Designing a nanobody against a spore coat protein U domain

An asparagine stands out on a strand of the target, a spore coat protein U domain-containing protein from Alphaproteobacteria, amid a surface made largely of alanine, serine, glycine and valine. The binder facing it is a 113-residue nanobody. All structures and changes in binding here are computed, not measured.

Target: MRKYLLPIIAGAMAIGSTSAFALQASDNFQARITIQTSCIVTADDLDFGNVGVIVGGEAASANVDVNCSAGTAYTLSFDSASIVTSYNSSMVNGGSSVDYSAAISGGGGTGPATFTINGVLPNQVTPAAGIYTDNQTVYVNY

Starting nanobody: EVQLVESGGGVVQPGGSLRLSCVASRIIVRDYPMAWYRQTPGNQRDWLATIFPGGDTAYADSVKGRFTVSRDNAKNTVYLQMNSLRPEDTALYYCRDQKEGYWGQGTLVTVSS

Predicted starting complex, target first:
Amino acid sequence: MRKYLLPIIAGAMAIGSTSAFALQASDNFQARITIQTSCIVTADDLDFGNVGVIVGGEAASANVDVNCSAGTAYTLSFDSASIVTSYNSSMVNGGSSVDYSAAISGGGGTGPATFTINGVLPNQVTPAAGIYTDNQTVYVNY
Amino acid sequence: EVQLVESGGGVVQPGGSLRLSCVASRIIVRDYPMAWYRQTPGNQRDWLATIFPGGDTAYADSVKGRFTVSRDNAKNTVYLQMNSLRPEDTALYYCRDQKEGYWGQGTLVTVSS
């Protein structure tokens, strides 16, 4: 049996088909889902790795994965109460410290995206050998 | 170990341009911050520019607007485009990896009339 596609006419098209079933009944149903506004954020550690004498410009980068429902707008911040996209702080070990600055690549977006936290050491006196840490938080406001 | 080879240095007139290259091995330049420094005799190495894995860049005030750091991930190479060169830009130029902190051997840039 022959089938054909809708011909293209200036301003009109036609389509046809054939069926092989003798007796038939049918009904329609609707599939439905509701997607709610939601976000999840995951941040890697900002790890400068092994550094000997600090000469300034030593850098590190950490990923921040934001997974929001499509079309959900958000901002990123290092502060829970205001929009702060950069800071100066110190990683510490006992009474010694290493100064650093950090900034987020970009201030927000819509839907899923990956951002980076970029860290830099200024020129400074190199403290004693050891592991230096600073705890920080990144927030997604939506 | 990480190996970095700088090239593209030379002698140029004031106001001229050069592009430096840093070919890396045993590090993927896409995955780590990479930086350019320069050094004059008797001085510490000065930071100039950094390119981050996400593509963001940062510059020292002395070169902002004149120098541009970039990379070609397929060639595993970092570039420094230097425009509007001045006599005070005369130096030995180094790239540095931010994974292990190794330096290249440097490439000499001389700006003189």

At the start, the nanobody's CDR2 meets that asparagine, N118: D56 hydrogen-bonds to it, and F52 lies against it and target A59 and V120. Binder P33 and P53 sit along target A59 to S61, while framework Y37 and W47 and CDR3's Q98 follow target V55 to A59. Each mutant is compared with the parent sequence, the best design so far.

Given P33→N in CDR1, the model expects essentially unaltered binding. Proline spans target A59, A60 and S61, whereas asparagine keeps only A59. New backbone hydrogen bonds from binder R45 and W47 to target N123 may compensate. The parent sequence stays.

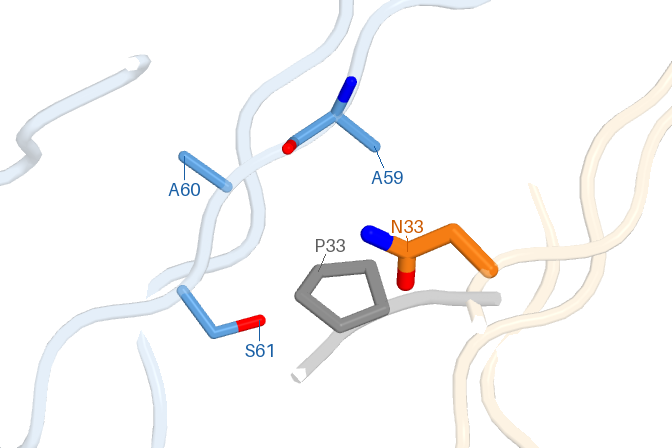
P33→N beside target A59, A60 and S61, with the old side chain gray, the new one orange and the target blue. The close-ups each come from a single predicted structure, whose polar contacts are dashed; some don't hold up in repeat predictions, and the text doesn't count them.

Relative to the parent sequence, R96→I in CDR3 is predicted to disfavor complex formation. Arginine only grazes target E58, yet the mutant cannot be placed reliably and is dropped. Lost attraction between opposite charges is one possible cause.

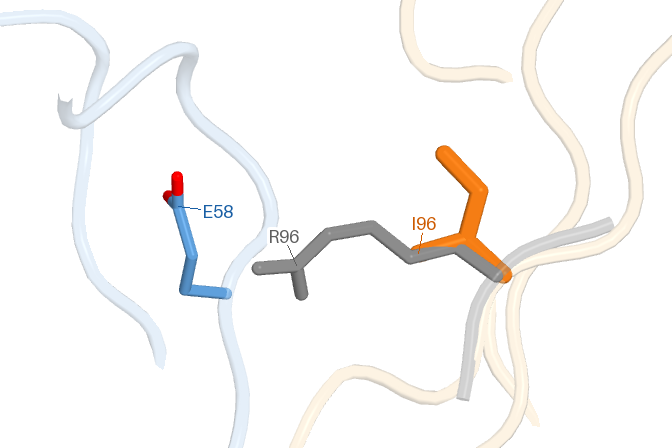
R96→I laid onto the earlier pose, near target E58.

If G54→I is engineered into CDR2, the target is expected to find the nanobody a looser partner. Glycine just brushes target T116, and with isoleucine no convincing complex emerges. A branched hydrocarbon may suit this polar spot poorly, and glycine stays.

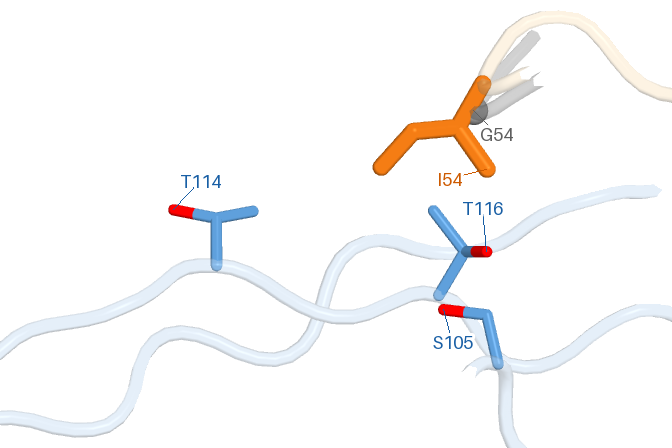
G54→I with target S105, T114 and T116.

With F52→N in CDR2, predicted binding is diminished. The ring covers target A59, N118 and V120, a surface that a short, polar amide probably cannot match. The mutant has no well-defined binding mode and is set aside.

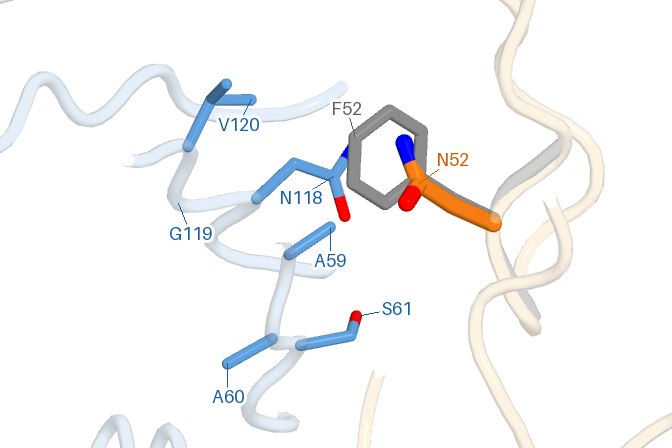
F52→N laid onto the earlier pose, facing target A59, N118 and V120.

Together, I28→N and Y32→R in CDR1 and Q98→I in CDR3 seem to disfavor the modelled complex. Of the original residues, only Q98 steadily engages the target, hydrogen-bonding to its G57 backbone and resting on E58 and A59. The mutant's placement is uncertain and no single mutation can be blamed. None is kept.

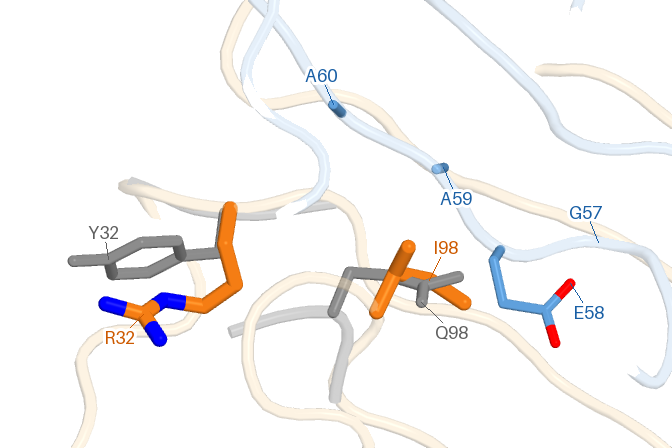
Q98→I and Y32→R laid onto the earlier pose, with target G57, E58 and A59.

F52→R is predicted to make the nanobody a looser partner. Arginine has the length that asparagine lacks, but it too yields no dependable pose. Its charge is presumably costly to bury against target A59 and V120, and phenylalanine remains.

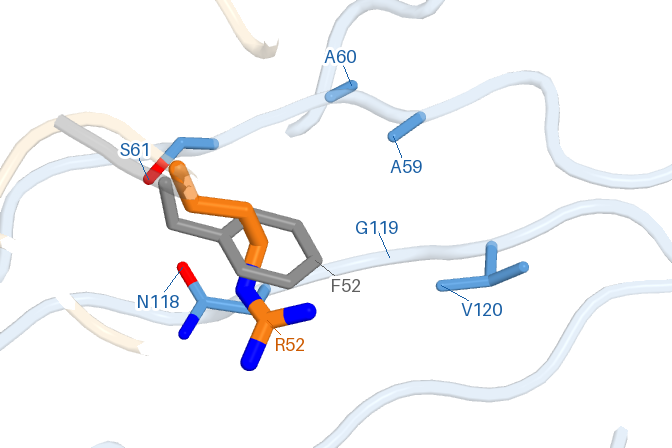
F52→R laid onto the earlier pose, facing target A59, N118 and V120.

Given D56→S in CDR2, the model expects weaker binding. Aspartate hydrogen-bonds to target N118, and serine may be too short to do so, though the mutant's geometry is too uncertain to tell. Aspartate is retained.

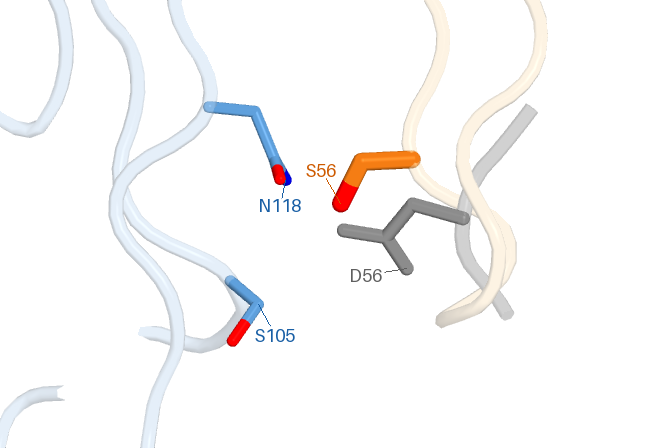
D56→S with target S105 and N118.

Q98→K in CDR3 is computed to disfavor the complex. Glutamine hydrogen-bonds to the backbone of target G57 and lies against E58 and A59, while the lysine mutant finds no settled position. Even with the acidic target E58 nearby, a charged amine may be a poor substitute for the neutral amide. The mutation is not kept.

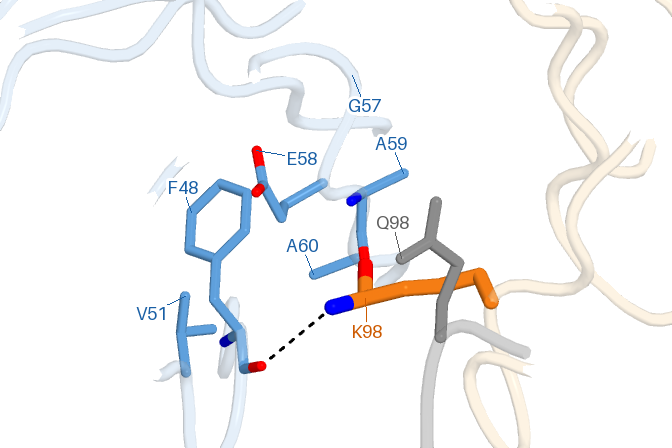
Q98→K with target G57, E58 and A59.

Relative to the parent sequence, A58→F in CDR2 is predicted to favor complex formation strongly. Alanine makes no lasting contact, but phenylalanine spreads across target S101, A102, A103, N118 and V120, where the mostly small side chains plausibly leave room for a flat ring. The nanobody shifts, giving up some contacts through P33, P53 and Q98, while its W47 gains target V120 and P122 and a backbone hydrogen bond to N123. This mutant becomes the parent sequence.

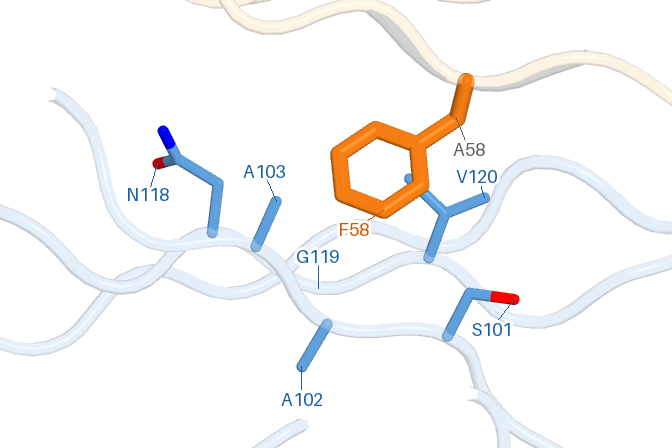
A58→F, with the old binder laid onto the new pose, over target S101, A102, A103, N118 and V120.

If I28→N, F58→A and E100→D are introduced together, the target is expected to find a looser partner. Binder positions 28 in CDR1 and 100 in CDR3 have no steady contact before or after. The ring's contacts vanish, the pose moves, and binder W47 leaves target G56, V120 and P122. Given the result for A58→F alone, its reversal is the likely cause. The parent sequence stands.

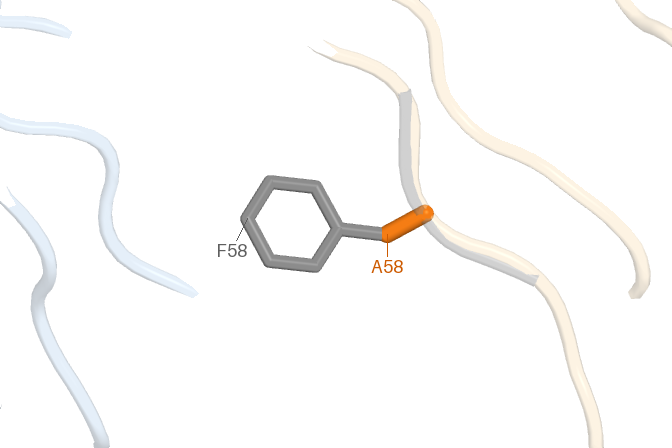
F58→A, with the old binder laid onto the new pose.

With R30→S, P33→N and F58→A, computed binding is greatly diminished. Binder position 30 in CDR1 stays off the target, N33 rests on target A59, and the restored alanine only skims target V120. Binder Q98 also moves its hydrogen bond from the target's G57 backbone to that of A59. Losing the ring probably matters, but the contacts do not explain why this drop is larger. The set is discarded.

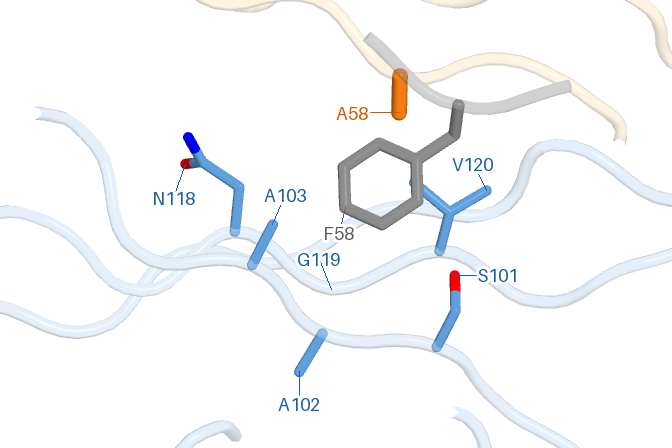
F58→A with target S101, A102, A103, N118 and V120.

Compared with the parent sequence, G54→E in CDR2 seems to favor formation of the modelled complex. Glycine has no lasting contact in this pose. Glutamate lies against target S105 and T116, hydrogen-bonds to T116 and N118, and adds a backbone hydrogen bond to S105, while binder D56 gains contact with target A103. A carboxylate can accept hydrogen bonds from these hydroxyl and amide groups, which may be why it fares differently from isoleucine. The mutation is carried forward alongside F58.

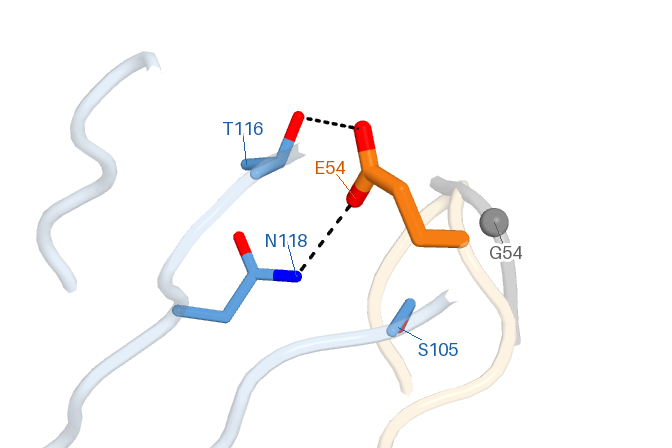
G54→E with target S105, T116 and N118.

If T50→H, F52→N and E54→L are all engineered into CDR2, the target is expected to find a far looser partner. In the parent sequence, T50 touches target V120, F52 covers target A59, N118 and V120, and E54 supplies its hydrogen bonds. The mutant cannot be positioned with any certainty. F52→N was already unfavorable alone, and leucine has no polar group to stand in for the carboxylate, but each mutation's share is unknown. All three are dropped.

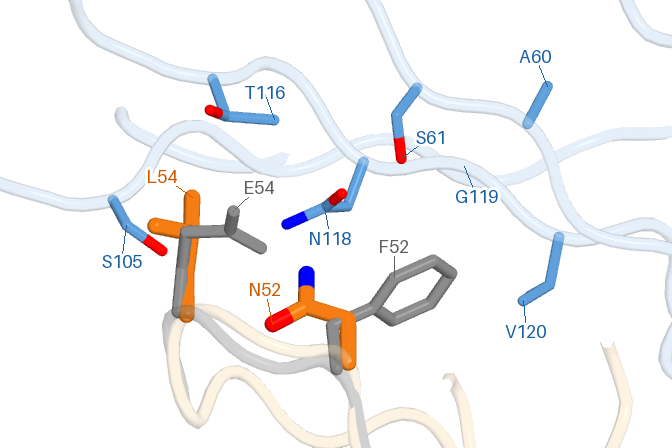
F52→N and E54→L laid onto the earlier pose, with target S105, T116, N118 and V120.

Given Q98→I alone, the model expects about the same binding. Glutamine's hydrogen bond to the target G57 backbone gives way to a light touch on target G57 and A59. That bond appears dispensable at this stage, perhaps because CDR2 now carries more of the interface. The parent sequence keeps glutamine.

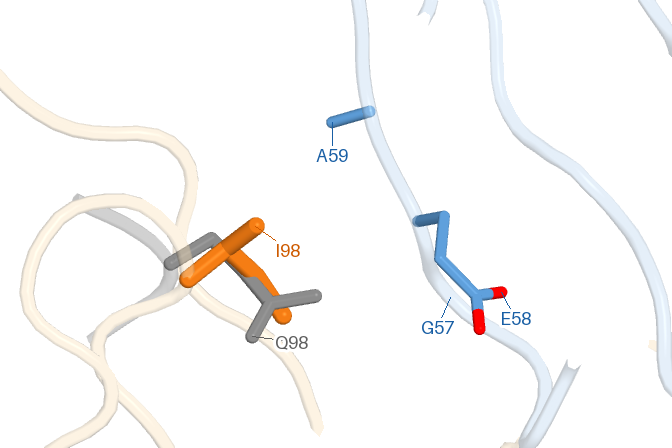
Q98→I with target G57, E58 and A59.

Relative to the parent sequence, Y32→R in CDR1 with Q98→I and K99→R in CDR3 is predicted to favor complex formation. Isoleucine again trades the hydrogen bond for glancing contact with target G57 and A59, and binder positions 32 and 99 make no persistent contact before or after. Since Q98→I alone changed little, one or both arginines probably contribute, but the contacts do not show how. All three mutations enter the parent sequence.

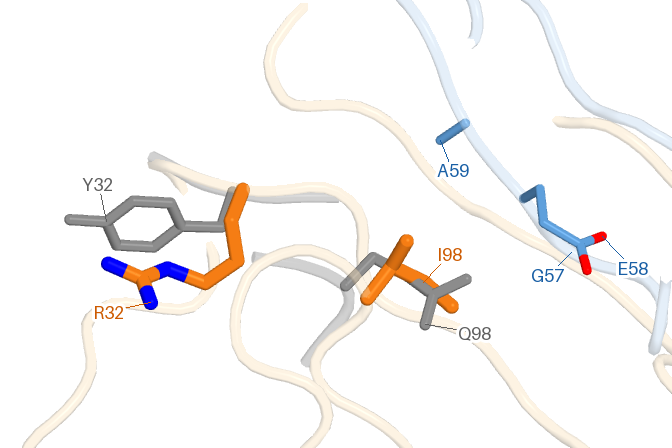
Q98→I and Y32→R with target G57, E58 and A59.

If F52→L is introduced, the nanobody is predicted to become a much looser partner. Leucine keeps the hydrophobic character of the ring that covers target A59, N118 and V120, yet no reliable complex results. Taken with asparagine and arginine, this suggests that the position needs the breadth and flatness of phenylalanine. The parent sequence is unchanged.

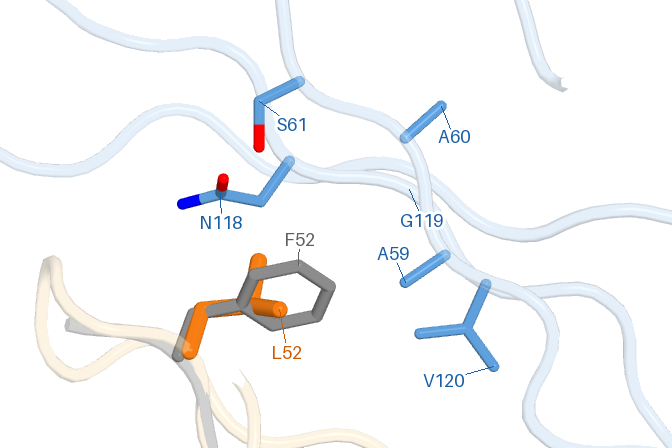
F52→L laid onto the earlier pose, facing target A59, N118 and V120.

The best design overall carries Y32→R, G54→E, A58→F, Q98→I and K99→R. It is predicted to bind far better than the starting nanobody, and its interface is modelled with confidence.

Final nanobody: EVQLVESGGGVVQPGGSLRLSCVASRIIVRDRPMAWYRQTPGNQRDWLATIFPEGDTFYADSVKGRFTVSRDNAKNTVYLQMNSLRPEDTALYYCRDIREGYWGQGTLVTVSS

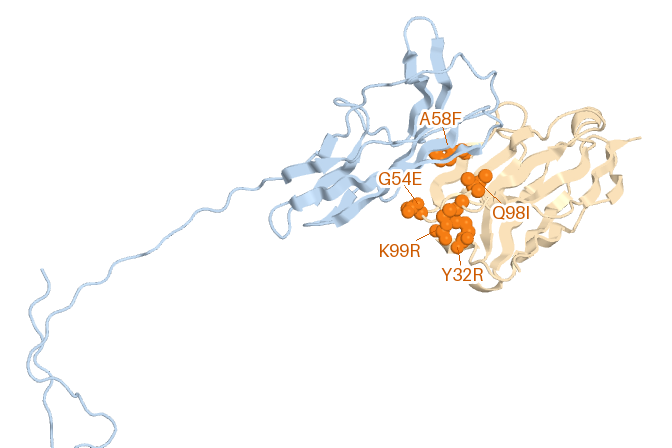
The whole final complex, with the target pale blue, the binder pale orange and the side chains that differ from the start as orange spheres.

The predictions favor a binder whose CDR2 surrounds target N118 and V120 with flat rings and hydrogen-bond acceptors. That means phenylalanine at binder position 52, reaching target A59, and another at 58, covering target S101 to A103. Beside them they favor glutamate at 54, bonding to target S105, T116 and N118, and aspartate at 56, bonding to N118. Binder T50, P33 and framework Y37 and W47 complete the modelled interface, though of these only P33 was varied alone, and it tolerated asparagine.

Away from this core, the predictions favor keeping binder R96 and adopting R32, I98 and R99 as a set, although none makes substantial contact. They argue against leucine, asparagine or arginine at 52, alanine at 58, a branched hydrophobic side chain at 54, serine at 56 and, at least in the starting nanobody, lysine at 98.